# Designing a minibinder for a YgjP-like metallopeptidase domain

The target is a YgjP-like metallopeptidase domain-containing protein from Bacillota, and the sequence used here may be a single domain of it.

Target sequence: MHNYTLIRSKRRTISLRIAQNCDVIVRAPLFCSKITIDKFVADHESWIEKHIKIKKNEPSIEELTKEQIKCLKIKAKKELTEKTRIYSEKIGLYPAYVKITSASRRFGSCTQKNGICYSYRLMLYPEKAIDYVVVHELCHLKHKNHQKPFYDLVKMHMPDYKQRDKLLKTATRIP

The site is rich in positive charge. One part runs along the target's strand from Thr13 to Arg17, with Lys10, Arg11 and Arg12 in the preceding loop and Phe40, His44 and Trp47 on a nearby helix. The other extends from target Tyr97 to Cys117 and includes Arg105 and Arg106.

The starting binder is an acidic, mostly helical chain of 78 residues: MEDYDILIKLLGKNKEVEDIFDELEEEFYEENEDGDDDDFLNYIMDYIPTDEEFEKIKKFFEKNKEQLEEIGFIEVFV

Co-folded model of the target and the binder:
Amino acid sequence: MHNYTLIRSKRRTISLRIAQNCDVIVRAPLFCSKITIDKFVADHESWIEKHIKIKKNEPSIEELTKEQIKCLKIKAKKELTEKTRIYSEKIGLYPAYVKITSASRRFGSCTQKNGICYSYRLMLYPEKAIDYVVVHELCHLKHKNHQKPFYDLVKMHMPDYKQRDKLLKTATRIP
Amino acid sequence: MEDYDILIKLLGKNKEVEDIFDELEEEFYEENEDGDDDDFLNYIMDYIPTDEEFEKIKKFFEKNKEQLEEIGFIEVFV
Repeated sequence: MHNYTLIRSKRRTISLRIAQNCDVIVRAPLFCSKITIDKFVADHESWIEKHIKIKKNEPSIEELTKEQIKCLKIKAKKELTEKTRIYSEKIGLYPAYVKITSASRRFGSCTQKNGICYSYRLMLYPEKAIDYVVVHELCHLKHKNHQKPFYDLVKMHMPDYKQRDKLLKTATRIP
Repeated sequence: MEDYDILIKLLGKNKEVEDIFDELEEEFYEENEDGDDDDFLNYIMDYIPTDEEFEKIKKFFEKNKEQLEEIGFIEVFV
């Protein structure tokens, strides 16, 4: 039976995960018995062994090295901050701050505090697509949703936004 | 990370759970600029949902149990 790290909290489930360093992590309810947790782990021993092997054999097949990512973040901070400033002046909407993140799911977001975050991955795309993301996030300073008034505002400042949005597909990514 | 990409695809099929995930992502990256996807996954695993959120998440896990377990998420509801 594998040794495991136990984290207790107010949760209502028992969860099992294999961390990147191959640690077995169990999260359990505050009052879940140790006997129940030990049985849960024992019942999943085959799954644990399989996923440890997967983690150990998982090649780091990232398109970019750590150094390349660092360079992209620096470039993104410089260029996206400047583009945000330029479009802010044109649109009349000003973010509280601009941050660059490693988010992989979204190219940009606008927080409830009126901060704008961009993924460094955005820098791998054509300039027209980058500009669209900047305008898109700026328009979120006024409309925190994707309903018609939001898109009317985007269209007012960037009539071809639909064409630019299509450029954000993986197939149009610049190597 | 290939498993994270599969999770994202599954979330796209469930708007209610995707909305919860989106709010957590915004909160996480606002506070953790240097965090990566694994840091975000730990953040969401530590999150304690409301009763309403829990029911939505429970349905999501029950519907997608096999795929979620295959990509590294085992969740037993008590």

Its helix 2 lies against the second part of the site, while its C-terminal strand pairs with the target's strand. All structures and outcomes here come from a prediction model, so real binding may differ. Each variant is made from, and compared with, the best design so far, called the incumbent. Mutations always refer to the binder.

## Variant 1

Problem: What happens with I48E in a loop and V78L at the C-terminus?

Solution: Predicted binding is essentially unchanged, and the starting design stays. Binder Glu48 forms a salt bridge with target Lys10 but gives up the isoleucine's contact with Arg11. The longer Leu78 keeps the valine's contacts with target Arg12 and Ile14 and also reaches Thr13 and Pro29. Together, these changes bring no net gain.

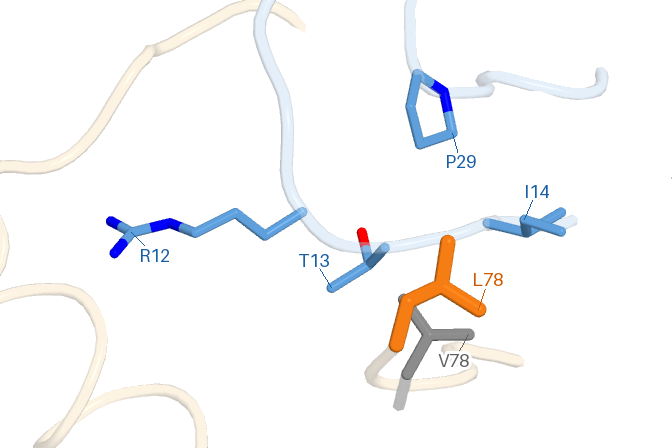
V78L beside target Arg12, Thr13, Ile14 and Pro29, with the old side chain gray, the new one orange and target residues blue. Only one of the repeated predictions is pictured each time, with dashes for its possible hydrogen bonds; the description keeps to bonds found in a majority of the models.

## Variant 2

Problem: How does E26L in helix 2 fare alongside V78L?

Solution: Predicted binding is improved, and both mutations enter the incumbent. Binder Glu26 lies against target Thr111 and hydrogen-bonds to the Gln112 backbone, whereas Leu26 rests on target Arg106 and Ser109. Binder Leu78 again reaches target Thr13 and Pro29. The new nonpolar packing may outweigh the loss of binder Asp46's salt bridge to target Arg27, though neither leucine is tested alone.

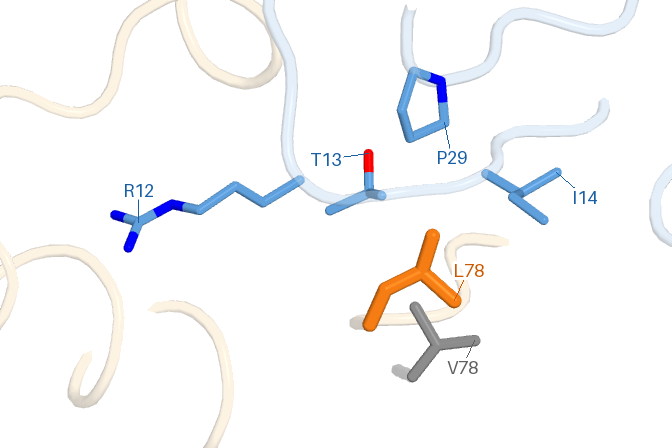
V78L with target Arg12, Thr13, Ile14 and Pro29.

## Variant 3

Problem: What follows from L26F and E31Y in helix 2, plus L78N?

Solution: This variant is expected to be a weaker binder and is set aside. Binder Phe26 loses the leucine's packing and only grazes target Ser109, while Tyr31 finds no lasting partner where glutamate brushed target Lys113. Binder Asn78 loses both the terminal packing and the backbone hydrogen bond to target Arg12. Its polar amide probably suits the target's nonpolar Ile14 and Pro29 poorly.

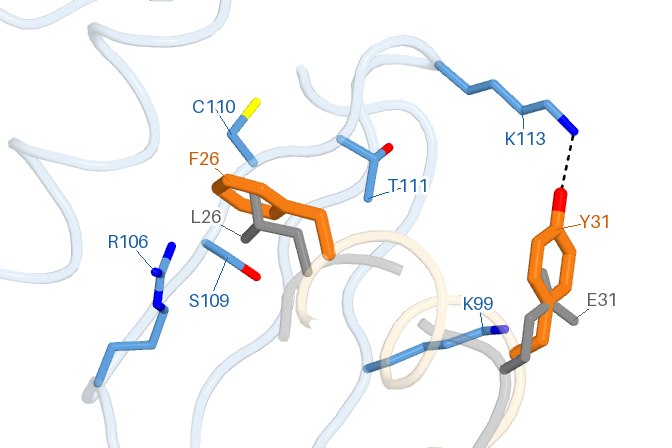
L26F and E31Y with target Lys99, Arg106, Ser109, Thr111 and Lys113.

## Variant 4

Problem: What is the effect of E30M in helix 2, F77S in the strand and L78D?

Solution: Predicted binding is sharply reduced, and the incumbent stays. The variant cannot be placed reliably, leaving only the old contacts as clues. Methionine cannot reproduce binder Glu30's hydrogen bonds to target Tyr97 and Thr111. Serine and aspartate also remove hydrophobic surface that covers target Thr13, Ile14 and Pro29. Any of these losses could contribute.

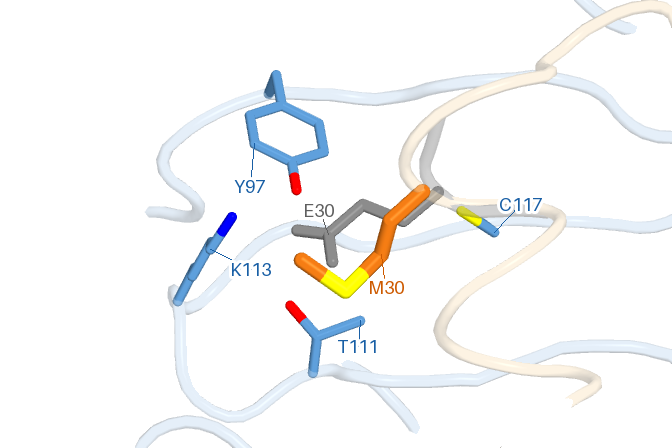
E30M laid onto the incumbent's pose, near target Tyr97, Thr111, Lys113 and Cys117.

## Variant 5

Problem: How does the binder respond to E30V with E69D in helix 4?

Solution: The pair is predicted to be strongly deleterious and is dropped. No dependable binding arrangement emerges. Valine lacks the carboxylate that binder Glu30 offers target Tyr97 and Thr111. Binder Glu69 bonds to target Trp47 through its backbone, which aspartate could in principle still do. Both replacements favor helices less than glutamate does, so an effect on the fold is also possible.

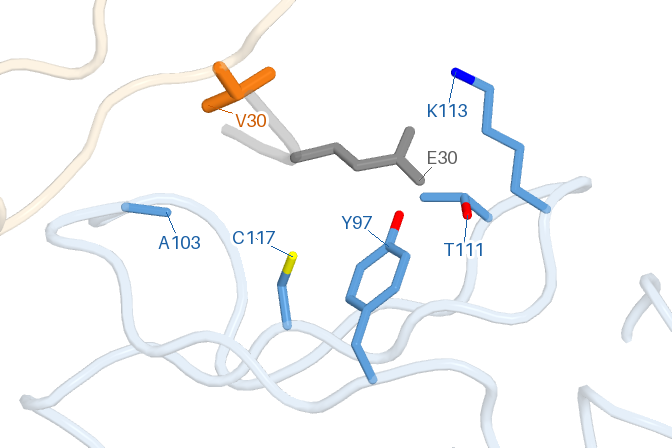
E30V overlaid on the incumbent's pose, with target Tyr97, Ala103, Thr111, Lys113 and Cys117.

## Variant 6

Problem: What do E25D in helix 2 and M45V in helix 3 do?

Solution: The variant underperforms badly in silico, so neither mutation is kept. Its position on the target is uncertain. In the incumbent, Glu25 forms salt bridges with target Arg105 and Arg106, and Met45 leans on target Arg11. Aspartate preserves the charge but may fall short of the arginines, while valine lacks methionine's reach and flexibility.

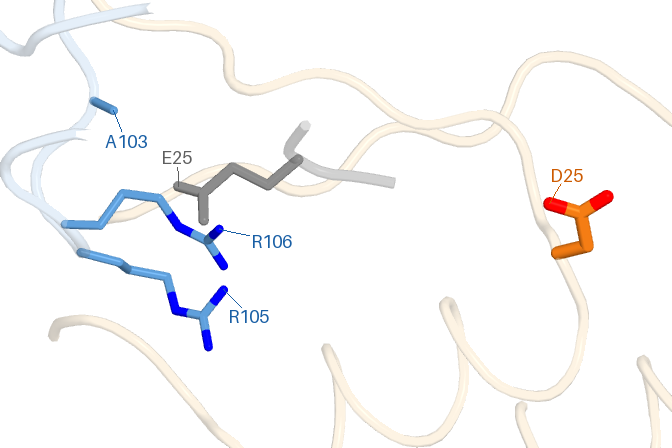
E25D laid onto the incumbent's pose, beside target Ala103, Arg105 and Arg106.

## Variant 7

Problem: What about E25R together with E75Y in the strand?

Solution: A much weaker binder is expected, and the incumbent is retained. Again the model finds no trustworthy placement. Binder Arg25 would bring positive charge toward target Arg105 and Arg106, and Tyr75 cannot make the glutamate's salt bridges with target Arg11 and Arg17. A poorer charge match is a plausible cause, although each mutation's share is unknown.

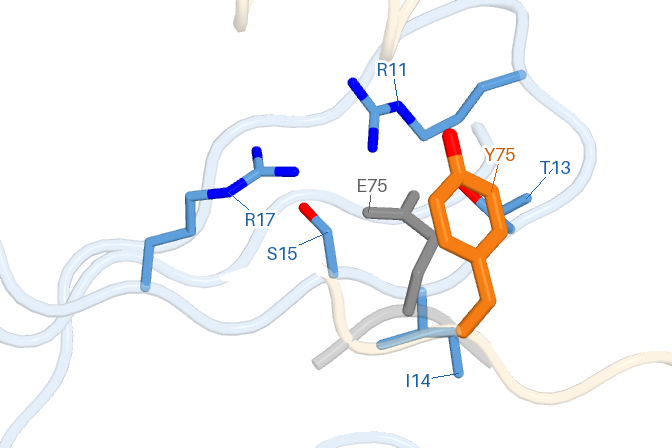
E75Y superimposed on the incumbent's pose, with target Arg11, Thr13, Ile14, Ser15 and Arg17.

## Variant 8

Problem: Where do F54T and E69D in helix 4, combined with L78A, lead?

Solution: Predicted binding is greatly reduced, and the variant is discarded. Binder Thr54 loses the phenylalanine's packing against target Arg12, and Asp69 no longer makes the backbone bond to target Trp47. Binder Ala78 keeps its backbone bond to target Arg12 but does not reach Thr13, Ile14 or Pro29. This suggests that backbone pairing needs support from side-chain packing.

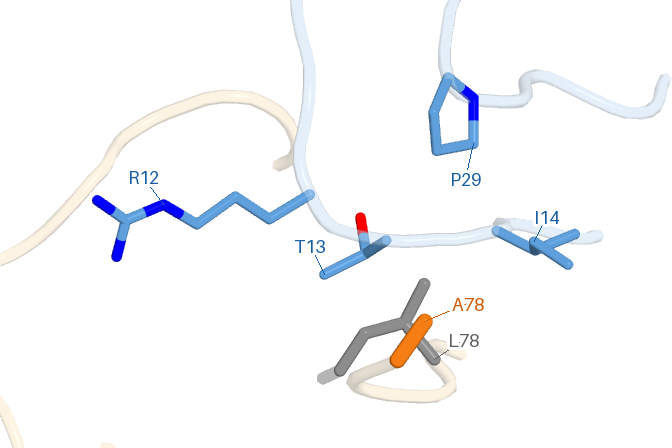
L78A near target Arg12, Thr13, Ile14 and Pro29.

## Variant 9

Problem: How do I8F in helix 1, E33P in a loop and D38E in helix 3 perform?

Solution: The variant outperforms the incumbent in silico and replaces it. Binder Phe8 sits against target Arg105, as isoleucine did. Binder Pro33 trades contacts with target Lys99 and Ile100 for packing on Thr101 and a backbone bond with Ser102. Where Asp38 had no stable partner, Glu38 forms a salt bridge with target Arg17 and a hydrogen bond to the Gln20 backbone. Longer reach and a stiffer loop may both help.

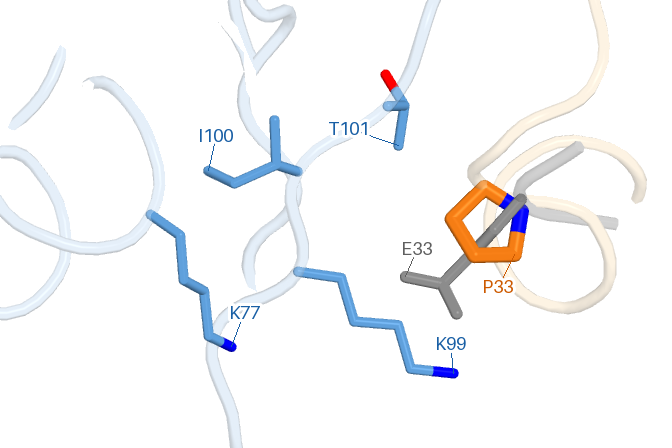
E33P with target Lys77, Lys99, Ile100 and Thr101.

## Variant 10

Problem: What results from P33D in that loop and I74R in the strand?

Solution: The pair is predicted to be deleterious and is not carried forward. Binder Asp33 only skims the target, losing proline's hold on target Thr101 and Ser102. Binder Arg74 keeps the backbone pairing with target Leu16 and adds a hydrogen bond to His44, but loses Phe40. A charged group probably fits this largely hydrophobic patch less well than isoleucine.

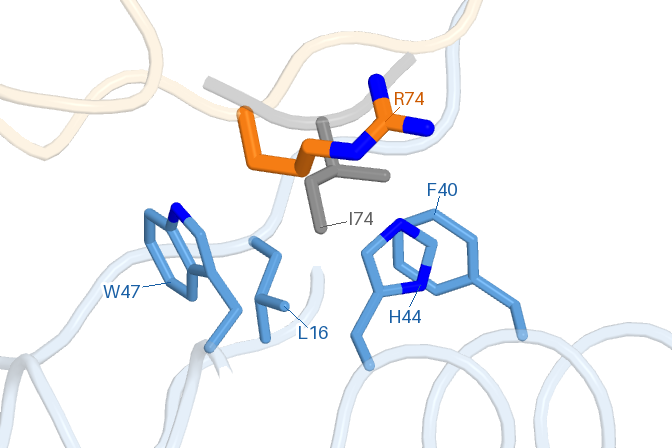
I74R among target Leu16, Phe40, His44 and Trp47.

## Variant 11

Problem: What changes with F8E in helix 1 and G72F in the loop before the strand?

Solution: Predicted binding is reduced, leaving the incumbent in place. Binder Glu8 replaces aromatic packing on target Arg105 with a salt bridge, while Phe72, like glycine, makes only glancing contact. Elsewhere, binder Asp3 loses its salt bridge to target Lys55. The loop may prefer glycine's flexibility, but the contacts do not settle the cause.

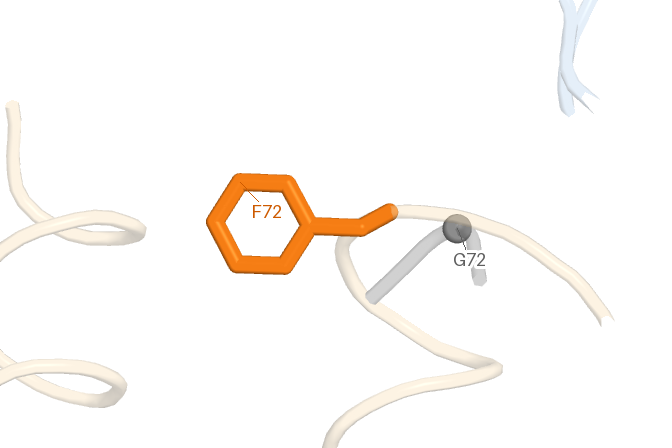
G72F with the old binder laid onto the new pose, and no target residue close enough to draw.

## Variant 12

Problem: How does the combination of N-terminal M1Q, E30T and G72M compare?

Solution: It underperforms in silico and is dropped. Binder Thr30 retains the backbone bond to target Lys99 but loses glutamate's contacts with Tyr97 and Thr111, presumably because it is shorter. Binder Gln1 gives up methionine's packing against target Gln20. Met72 stays at the margin of the interface, replacing the binder's loop glycine without adding a firm contact.

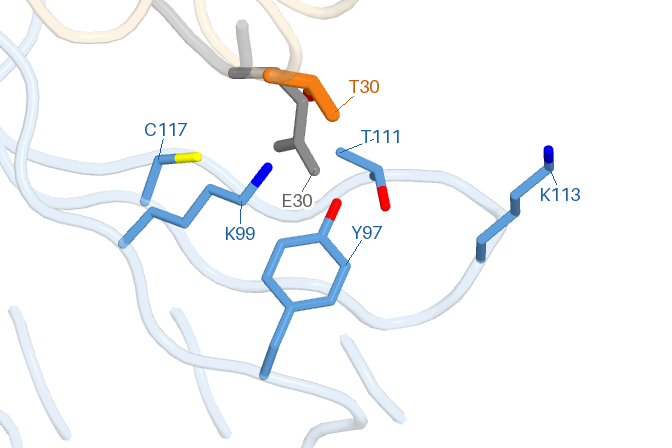
E30T with target Tyr97, Lys99, Thr111, Lys113 and Cys117.

## Variant 13

Problem: What if M1Q comes with D3S in helix 1?

Solution: The pair is predicted to be neutral, and the incumbent stands. Binder Gln1 again loses the packing on target Gln20, and Ser3 loses the aspartate's salt bridges to target Arg17 and Lys55. These N-terminal contacts therefore seem dispensable, which points toward E30T or G72M as the likelier source of the previous decline.

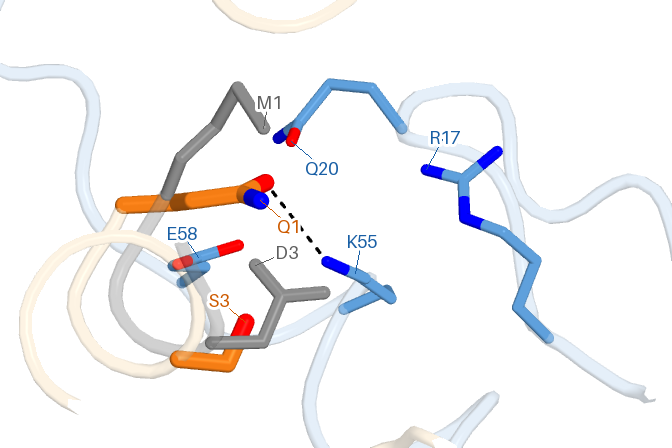
M1Q and D3S near target Arg17, Gln20, Lys55 and Glu58.

## Variant 14

Problem: What comes of Y47K in a loop, E70D in helix 4 and E75I in the strand?

Solution: Predicted binding is about unchanged, and none is adopted. Binder position 47 has no consistent contact either way, and Asp70 preserves the salt bridge to target Lys50. Binder Ile75 still touches target Thr13 but loses the hydrogen bond to it and the salt bridge with Arg11. New bonds from binder Asn42 to that arginine may compensate, so charge at position 75 appears optional here.

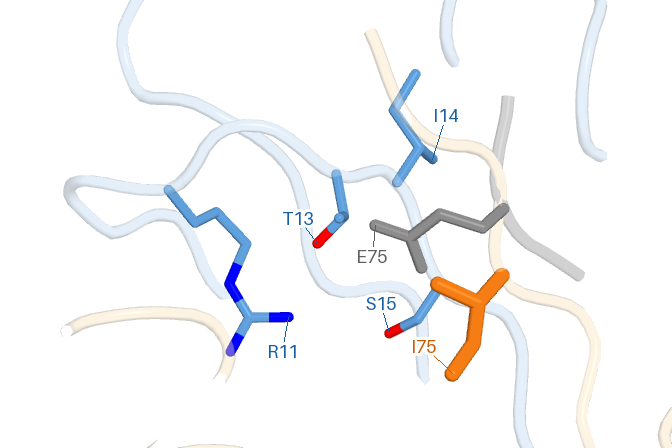
E75I beside target Arg11, Thr13, Ile14 and Ser15.

## Variant 15

Problem: How do E2Y in helix 1 and Y29D and E30G in helix 2 affect the design?

Solution: The variant performs about equally in silico, so the incumbent remains. Binder Tyr2 loses a backbone bond to target Glu58, Asp29 keeps target Thr101 while exchanging Ala103 for Cys117, and binder Gly30 loses nearly all of glutamate's contacts. However, the binder shifts, and its Asp46 gains bonds to target Ser9 and Arg11. This may offset the losses, and it shows that binder Glu30 is not always required.

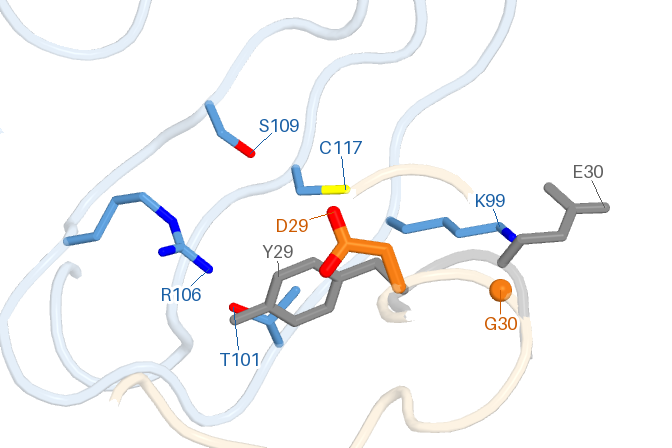
Y29D and E30G with the old binder laid onto the new pose, near target Lys99, Thr101, Arg106, Ser109 and Cys117.

## Variant 16

Problem: What is the outcome of Y29P in helix 2 with L78I?

Solution: This is expected to be a far weaker binder and is rejected. Binder Pro29 loses the tyrosine's packing on target Thr101 and Ala103, while Ile78 keeps most terminal contacts but misses target Thr13. The binder moves, and its Phe8, Asp22 and Glu25 lose contacts with target Arg105 or Arg106. Proline lacks a backbone amide hydrogen and may distort helix 2, though its effect is not isolated.

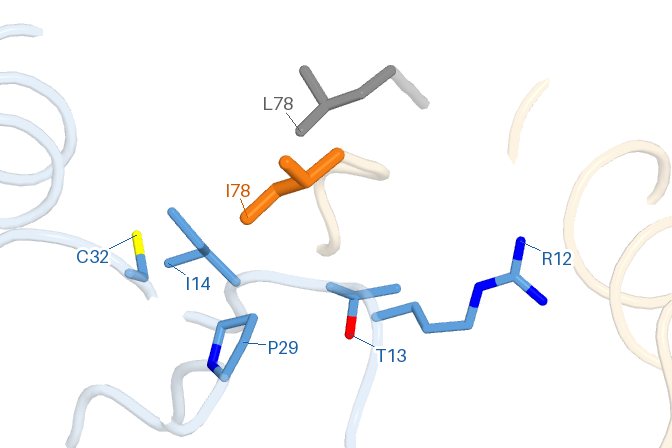
L78I with the old binder laid onto the new pose, beside target Arg12, Thr13, Ile14, Pro29 and Cys32.

## Variant 17

Problem: What happens with G35T in a loop and F77H in the strand?

Solution: The pair is predicted to be beneficial, and both mutations are kept. Binder Thr35 makes a backbone hydrogen bond to target Ser102, which glycine only brushed, while binder Pro33 gives up its own bond there and moves onto target Lys99. Binder His77 rests on target Thr13 as phenylalanine did. Binder Glu69 and Phe73 gain contacts with target His51 and Arg17, respectively. With gains and losses mixed, no single cause stands out.

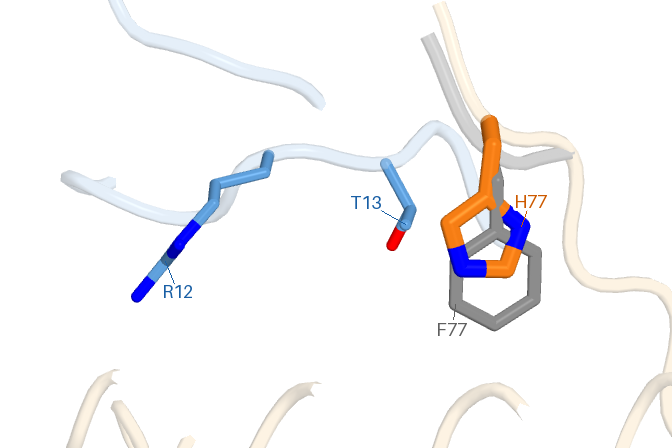
F77H beside target Arg12 and Thr13.

## The resulting design

Variant 17 is the best overall, with predicted binding greatly improved over the start. It carries I8F, E26L, E33P, G35T, D38E, F77H and V78L.

Final sequence: MEDYDILFKLLGKNKEVEDIFDELELEFYEENPDTDDEDFLNYIMDYIPTDEEFEKIKKFFEKNKEQLEEIGFIEVHL

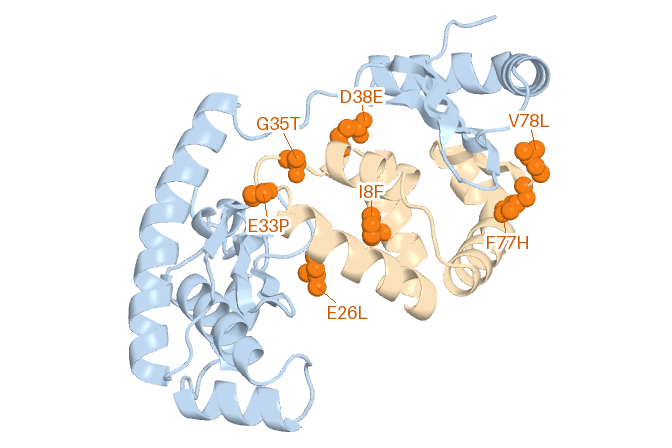
The final complex, with the target pale blue, the binder pale orange and side chains that differ from the start as orange spheres.

## What this target wants from a binder

Because mutations always come in groups, preferences at single positions are inferences. The predictions favor a binder strand that pairs with the backbone of target Ile14 and Leu16 and carries hydrophobic side chains: Ile74 against target Phe40 and Trp47, Val76 against target Phe40, and Leu78 against target Ile14 and Pro29.

They also favor acids long enough to reach the target's arginines, with binder Glu25 meeting target Arg105 and Arg106 and binder Glu38 meeting target Arg17. Binder Phe8, Leu26 and Phe54 add packing against target Arg105, Arg106 and Arg12, respectively. On an intact helix 2, Tyr29 covers target Thr101 and Glu30 bonds to target Tyr97 and Thr111, although a shifted pose tolerates replacing both. The binder's following loop does well with Pro33 and Thr35.

The predictions disfavor combinations that put proline in helix 2, shorten binder Glu25 or reverse its charge, replace Gly72 with a bulky residue, add charge at position 74, or make position 78 small or polar.